Designing a minibinder against 6-pyruvoyl tetrahydropterin synthase

The target is 6-pyruvoyl tetrahydropterin synthase from a marine sediment metagenome.

Target sequence: MLTVRTQIEAPGYHYWPAVSGESFLGNLHRHMFTFSAELRVDGVDREVEFFALQDQMRAILAHPSTPFNGLLLPRVGVAMSCEALAQTMGELLGQFGYSVASCSVSEDGESEGIWYNDDNGKA

Starting binder sequence: MSLTKEEALERLRELRERLEEIKENTGEGEGSEEILEIAKEALEVLRESDAEAYEKYASVYEVLLDYPKSVTPTQMINMIKNMEKSVEEQ

The two are predicted to dock like this:
């Protein structure tokens, strides 16, 4: 099985609801998110246009119709964990026609959430 | 007028074949206007045959319209294959 991996970075805004109390700060704050996608390919030649994939990942993060609405907005943010972000991106990329093996998201190069596609598209 | 499953599958297959021609003629880097036109036609097929799939892919189409230069024939071929699977499973 051959896969290709690419990634994008985006400054995004994350919060936990204020009911979590002072240990989480309760405030919106900025992180550098790295979204990584691993896609299956069938040929010996590159079948995935890396620029196209990266542009579409950026479009997915920015578009108000996706669940990421607010992530890139300094006054809004999202309350999604890295693993929730990874699952959401991976599932959306599948809808966009990509054969996704896995997707991962890290926050400031520290903690990483990973979603593996259980179907893995071996068929 | 609504489409039968068989009519919808036939029209989606025709659209996918047009995308294969685009891929053969221009590769992966050109033709986004024609690809998005084909995507719109595929959505119209879903609108008359598979309402659940229509709702899902309408959202995808909105994103692609705002970022058209990223669209490739291979991507759209795969999307239409997934639409065919959805229609077939009804």
């Amino acid at each position: 099985m051959l896969t290709v991996r690419t990634q994008i970075e985006a400054p995004g805004y994350h919060y936990w609801p204020a009911v979590s109390g002072e240990s989480f700060l309760g405030n919106l704050h900025r992180h550098m998110f790295t979204f990584s996608a691993e896609l299956r390919v069938d040929g010996v030649d590159r079948e995935v246009e890396f620029f196209a994939l990266q542009d579409q990942m950026r479009a997915i993060l920015a578009h108000p119709s996706t669940p990421f609405n607010g992530l890139l907005l300094p006054r809004v943010g999202v309350a999604m964990s890295c693993e929730a972000l990874a699952q959401t991106m991976g599932e959306l990329l599948g809808q966009f026609g990509y054969s996704v093996a896995s997707c991962s998201v890290s926050e400031d190069g520290e903690s990483e959430g990973i979603w593996y596609n259980d179907d893995n598209g071996k068929a | 007028m609504s489409l039968t499953k068989e009519e919808a599958l036939e029209r989606l297959r025709e659209l996918r074949e047009r995308l294969e021609e685009i891929k053969e003629n221009t590769g992966e880097g050109e033709g986004s206007e024609e690809i998005l036109e084909i995507a719109k036609e595929a959505l119209e097929v879903l609108r008359e045959s598979d309402a659940e799939a229509y709702e899902k892919y309408a959202s995808v189409y909105e994103v692609l319209l705002d970022y058209p230069k990223s669209v490739t024939p291979t991507q759209m071929i795969n999307m239409i294959k997934n639409m065919e699977k959805s229609v077939e499973e009804q």

All structures and statements about binding here come from computation, not from experiment.

The first step is p.Leu64Val, in the binder's third helix, where leucine rests against target Phe96. The calculation strongly disfavors it and yields no reliable bound structure. The shorter, β-branched valine may fall short of the aromatic ring and suit the helix less well. The starting sequence remains the working design.

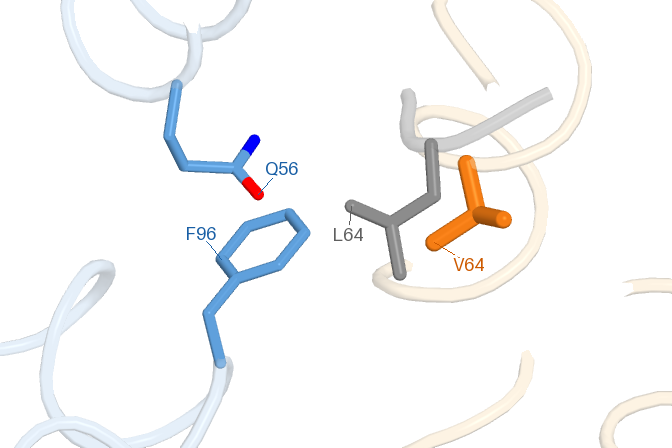
Close-up of p.Leu64Val, with the old side chain in gray, the new one in orange, and target Gln56 and Phe96 in blue. These views use one predicted model apiece and draw its polar contacts as dashes; the text follows the consensus of the predictions, so the two can differ.

Next comes p.Ser70Ile + p.Gln75Val. The binder's loop residue Ser70 touches target Ala52 and Gln56, hydrogen-bonding to the latter through its backbone. Gln75, in the fourth helix, hydrogen-bonds to target Gln56 and the Phe96 backbone and leans on Tyr98. The pair is predicted to impair binding severely and is dropped. No dependable complex emerges. Valine cannot make glutamine's side-chain hydrogen bonds, a plausible cause, though the two mutations are not separated here.

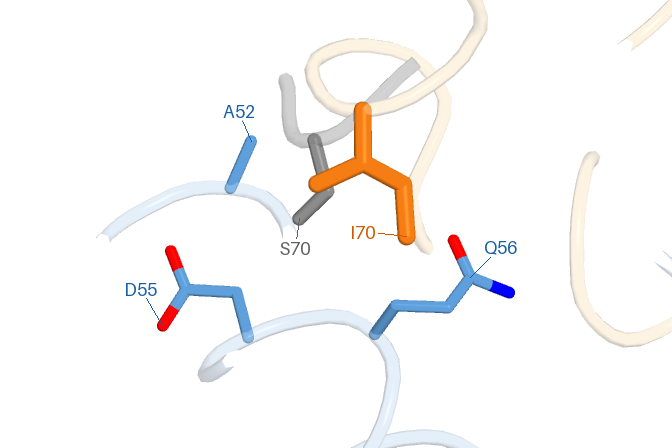
The p.Ser70Ile site with target Ala52, Asp55 and Gln56.

The mutation p.Glu62Gln alters a third-helix residue that only grazes target His63. Predicted binding is essentially unchanged, and the working design stays as it is. Glutamine settles against His63, while binder Ser70 loses its Ala52 contact and its backbone bond to Gln56. The negative charge at position 62 seems dispensable.

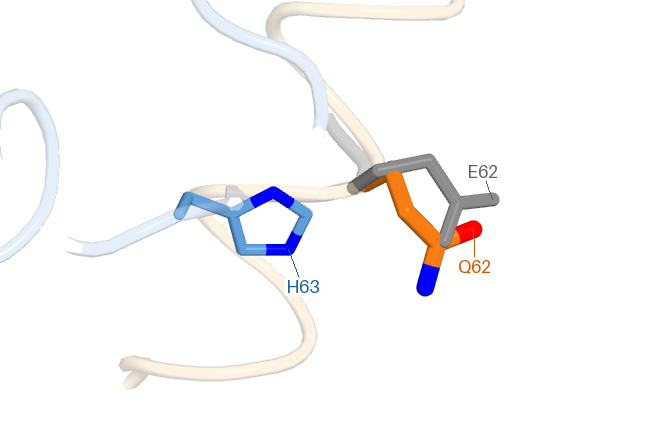
The p.Glu62Gln site with target His63.

With p.Gln75Phe, an aromatic ring replaces the binder amide that bonds to target Gln56 and the Phe96 backbone. The variant comes out far behind in the prediction and is discarded. It cannot be placed on the target with confidence. Despite the aromatic neighbors, this site probably needs hydrogen bonding more than hydrophobic bulk.

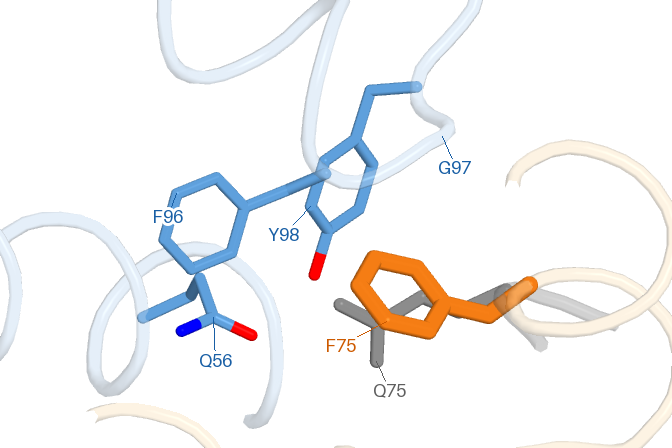
The p.Gln75Phe site with target Gln56, Phe96, Gly97 and Tyr98.

The step p.Glu62Gly + p.Ser70Lys changes the binder residue skimming target His63 and the serine lying against Ala52 and Gln56. It is predicted to destabilize the complex and is not kept. Gly62 still just brushes His63 and Lys70 finds no lasting partner, although binder Asn82 gains a hydrogen bond to the target's Gly94 backbone. The lost loop contacts could be responsible, as could glycine loosening the helix.

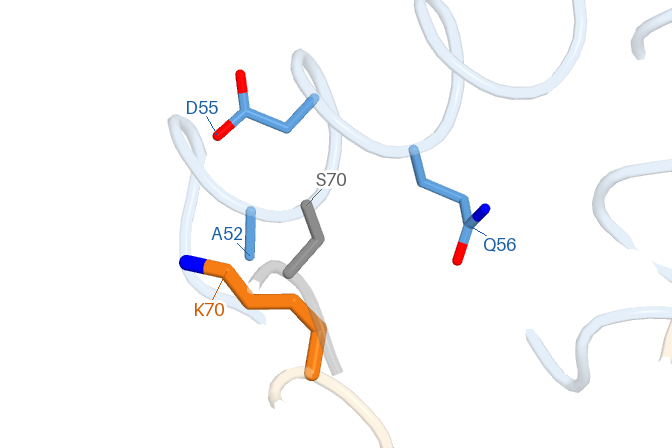
The p.Ser70Lys site with target Ala52, Asp55 and Gln56.

In p.Val63Gly, the binder gives up a third-helix side chain nestled among target Ala59, His63 and Phe96. A large impairment of binding is predicted, so valine stays. The modelled binder has no trustworthy position on the target. Glycine presumably leaves a hydrophobic gap and makes the helix more flexible.

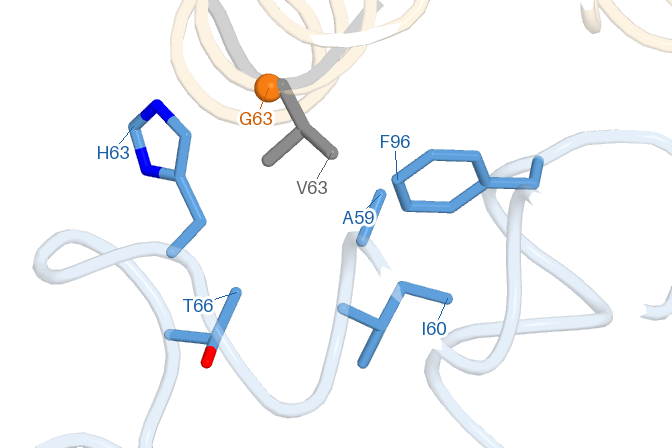
The p.Val63Gly variant laid onto the earlier design's pose, with target Ala59, Ile60, His63 and Phe96.

The combination p.Tyr57Val + p.Glu62Gly replaces a third-helix tyrosine lying against target Gln95, along with the glutamate at the edge of target His63. It is heavily disfavored by the calculation and set aside. No convincing bound arrangement is found. Valine may offer Gln95 too little surface, but the glycine could share the blame.

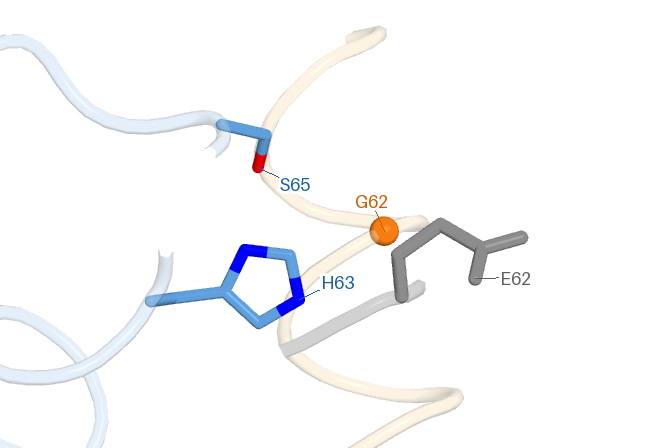
The p.Glu62Gly site with target His63 and Ser65.

The mutation p.Glu28Arg reverses the charge of a binder loop residue in faint contact with target Glu49. It is predicted to improve binding and enters the working design. Arginine lies against Glu49 and forms a salt bridge with it. The likely gain comes from exchanging repulsion between two acids for attraction, using a side chain long enough to reach.

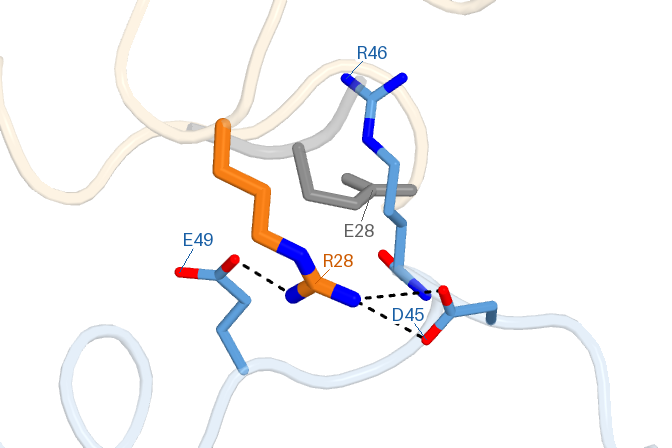
The p.Glu28Arg site with target Asp45, Arg46 and Glu49.

At the same position, p.Arg28Asp puts a short acid in place of the arginine paired with target Glu49. This comes out behind in the prediction, and arginine is retained. Aspartate has no persistent target contact. Binder Val60 also loses touch with target Gln95, and binder Ser70 loses both Ala52 and a hydrogen bond it makes to Asp55 in the working design. Both acids thus trail arginine, consistent with a local preference for positive charge.

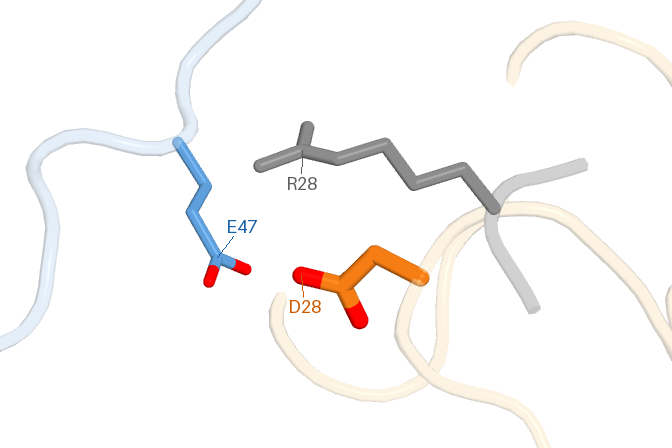
The p.Arg28Asp site, with the old binder laid onto the new pose and target Glu47 drawn.

The step p.Glu10Ala + p.Met79Ile pairs a first-helix position that has no regular target contact with a fourth-helix methionine resting on target Phe96. The calculation favors it, and both mutations are carried forward. Ala10 stays clear of the target, Ile79 keeps the Phe96 contact, and binder Gln75 slips off target Tyr98. The contacts do not explain the gain. A less flexible side chain against Phe96 might help, as might alanine's preference for helices, but neither is tested alone.

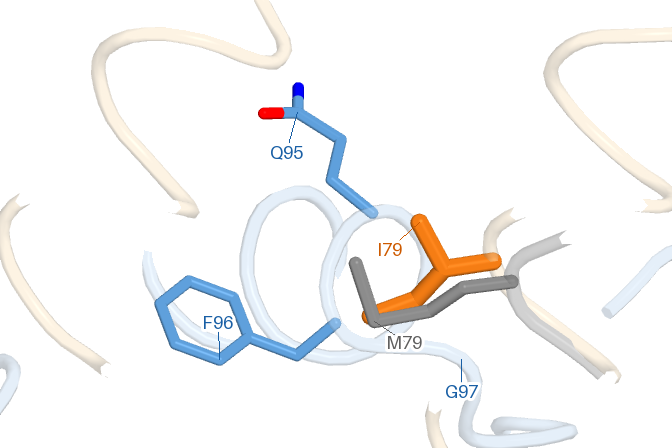
The p.Met79Ile site with target Gln95, Phe96 and Gly97.

With p.Tyr67Trp, a larger ring replaces a binder loop tyrosine that now touches target Ala59 and His63. The change is predicted to destabilize the complex, so tyrosine remains. Tryptophan keeps Ala59 but trades His63 for Asp55. The bulkier indole may fit this stretch of target helix less comfortably.

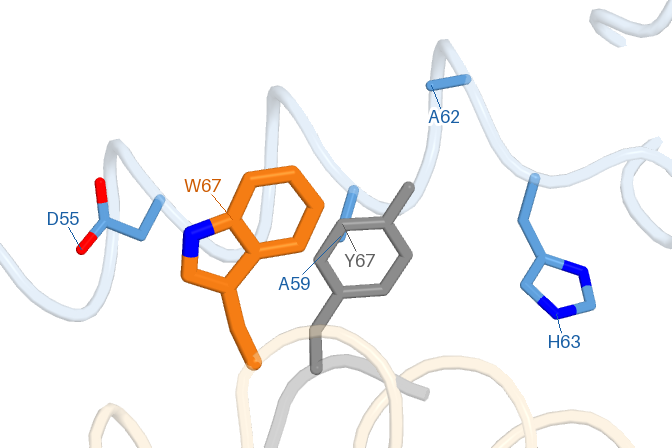
The p.Tyr67Trp site with target Asp55, Ala59, Ala62 and His63.

The mutation p.Tyr57His changes the binder ring that sits against target Gln95. It falls far behind in the prediction and is not adopted. Histidine holds no stable contact, binder Lys56 also leaves Gln95, and binder Ser70 loses its bond to target Asp55. Together with the earlier valine variant, this suggests that tyrosine's size helps seat this part of the helix.

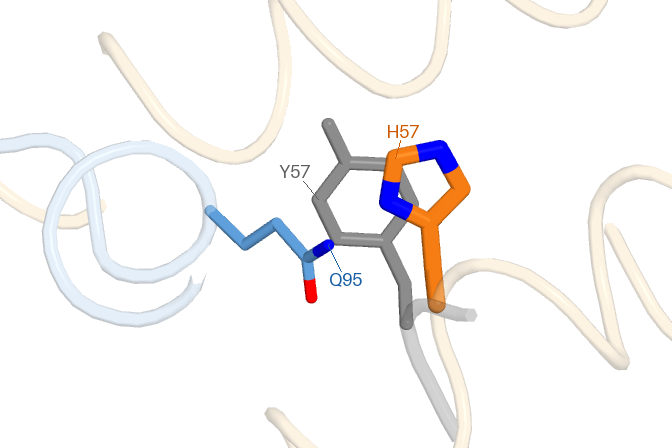
The p.Tyr57His site with target Gln95.

Next, p.Glu62Val replaces the binder glutamate, now in glancing contact with target His63 and Ser65. The calculation is indifferent, and the working design keeps glutamate. Valine touches the same residues just as lightly. Since acid, amide and hydrophobe fare alike, this position probably contributes little to recognition.

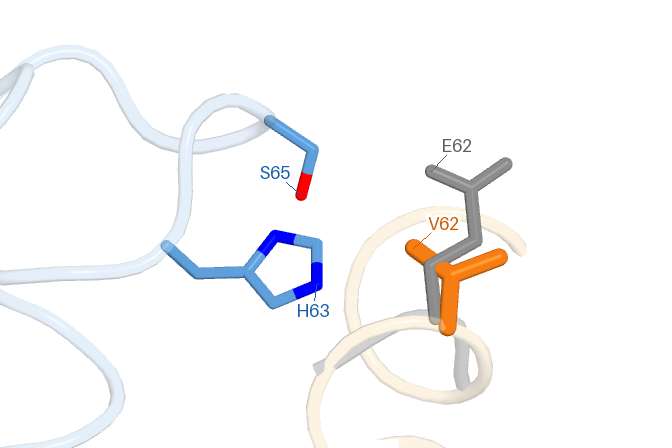
The p.Glu62Val site with target His63 and Ser65.

The step p.Ala58Val enlarges a third-helix residue of the binder that has no sustained contact with the target. No real change in binding is predicted, and alanine stays. Valine does not engage the target either, so its extra surface presumably goes unused.

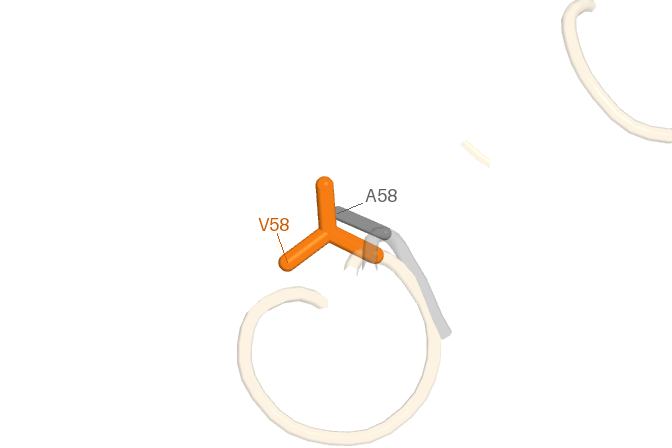
The p.Ala58Val site, with no target residue close enough to be drawn.

The mutation p.Ser70Leu removes a binder serine that touches target Ala52 and Gln56 and hydrogen-bonds to Asp55 and, through its backbone, Gln56. The variant comes out level in the prediction and is not carried forward. Leucine lies against Asp55 and Gln56 without those bonds, and binder Arg28 packs less closely with target Glu49. Added packing may offset the lost bonds. Serine is therefore replaceable in the model, and bulk alone is unlikely to explain the earlier pairs containing Ile70 or Lys70.

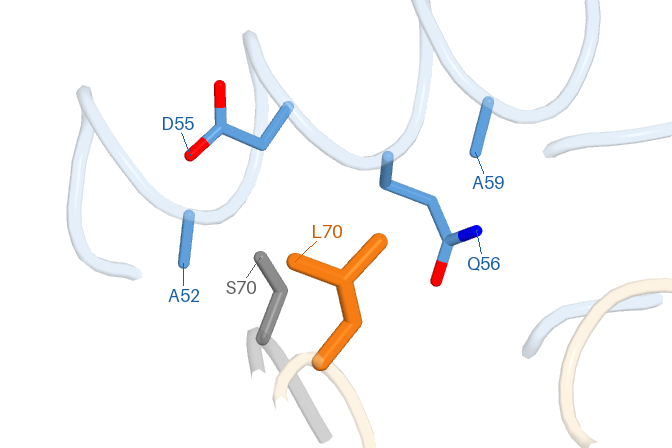
The p.Ser70Leu site with target Ala52, Asp55, Gln56 and Ala59.

In p.Asp66Gln, a longer, neutral side chain replaces a third-helix aspartate that touches and hydrogen-bonds to target His63. It is predicted to stabilize the complex and joins the working design. Glutamine gives up the hydrogen bond but lies across both Ala59 and His63. Binder Ser59 gains a hydrogen bond to target Ser65, binder Val63 reaches target Ile60, and binder Leu64 reaches target Gln56, while binder Val60 leaves Gln95. The helix appears to settle more snugly, which may outweigh the lost bond.

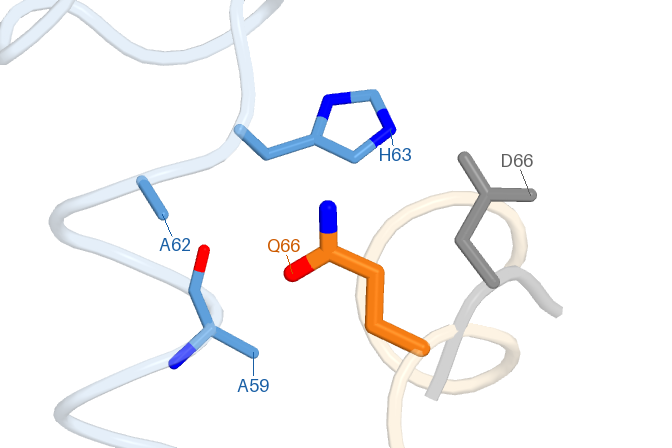
The p.Asp66Gln site with target Ala59, Ala62 and His63.

The best design overall carries p.Glu10Ala + p.Glu28Arg + p.Asp66Gln + p.Met79Ile. It comes out far ahead of the starting binder in the prediction, with a confidently modelled interface.

Final binder sequence: MSLTKEEALARLRELRERLEEIKENTGRGEGSEEILEIAKEALEVLRESDAEAYEKYASVYEVLLQYPKSVTPTQMINIIKNMEKSVEEQ

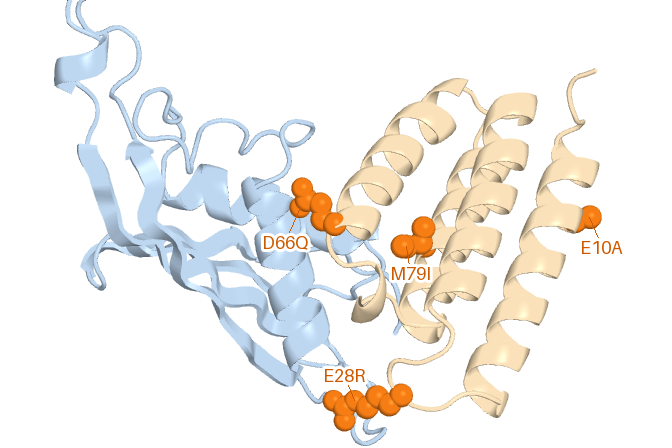
The whole final complex, with the target in pale blue, the binder in pale orange, and side chains that differ from the start as orange spheres.

For this target, the predictions favor a hydrophobic cluster around its Phe96, supplied by binder Val60, Val63, Leu64 and Ile79. They favor polar side chains beside that cluster, chiefly binder Gln75, bonded to target Gln56 and the Phe96 backbone. Binder Asn78 and Asn82 add bonds to the target backbone at Gly97 and Gly94, though neither is varied. Elsewhere on the binder, the preferred choices are arginine at 28 for target Glu49, despite the nearby positive charge of target Arg46, glutamine at 66 across target Ala59 and His63, and tyrosine at both 57 and 67. Position 70 accepts serine or leucine, and positions 58 and 62 tolerate the single substitutions tried. The calculations argue against shrinking binder residues 57, 63 or 64, making 75 hydrophobic, enlarging 67 to tryptophan, or placing an acid at 28.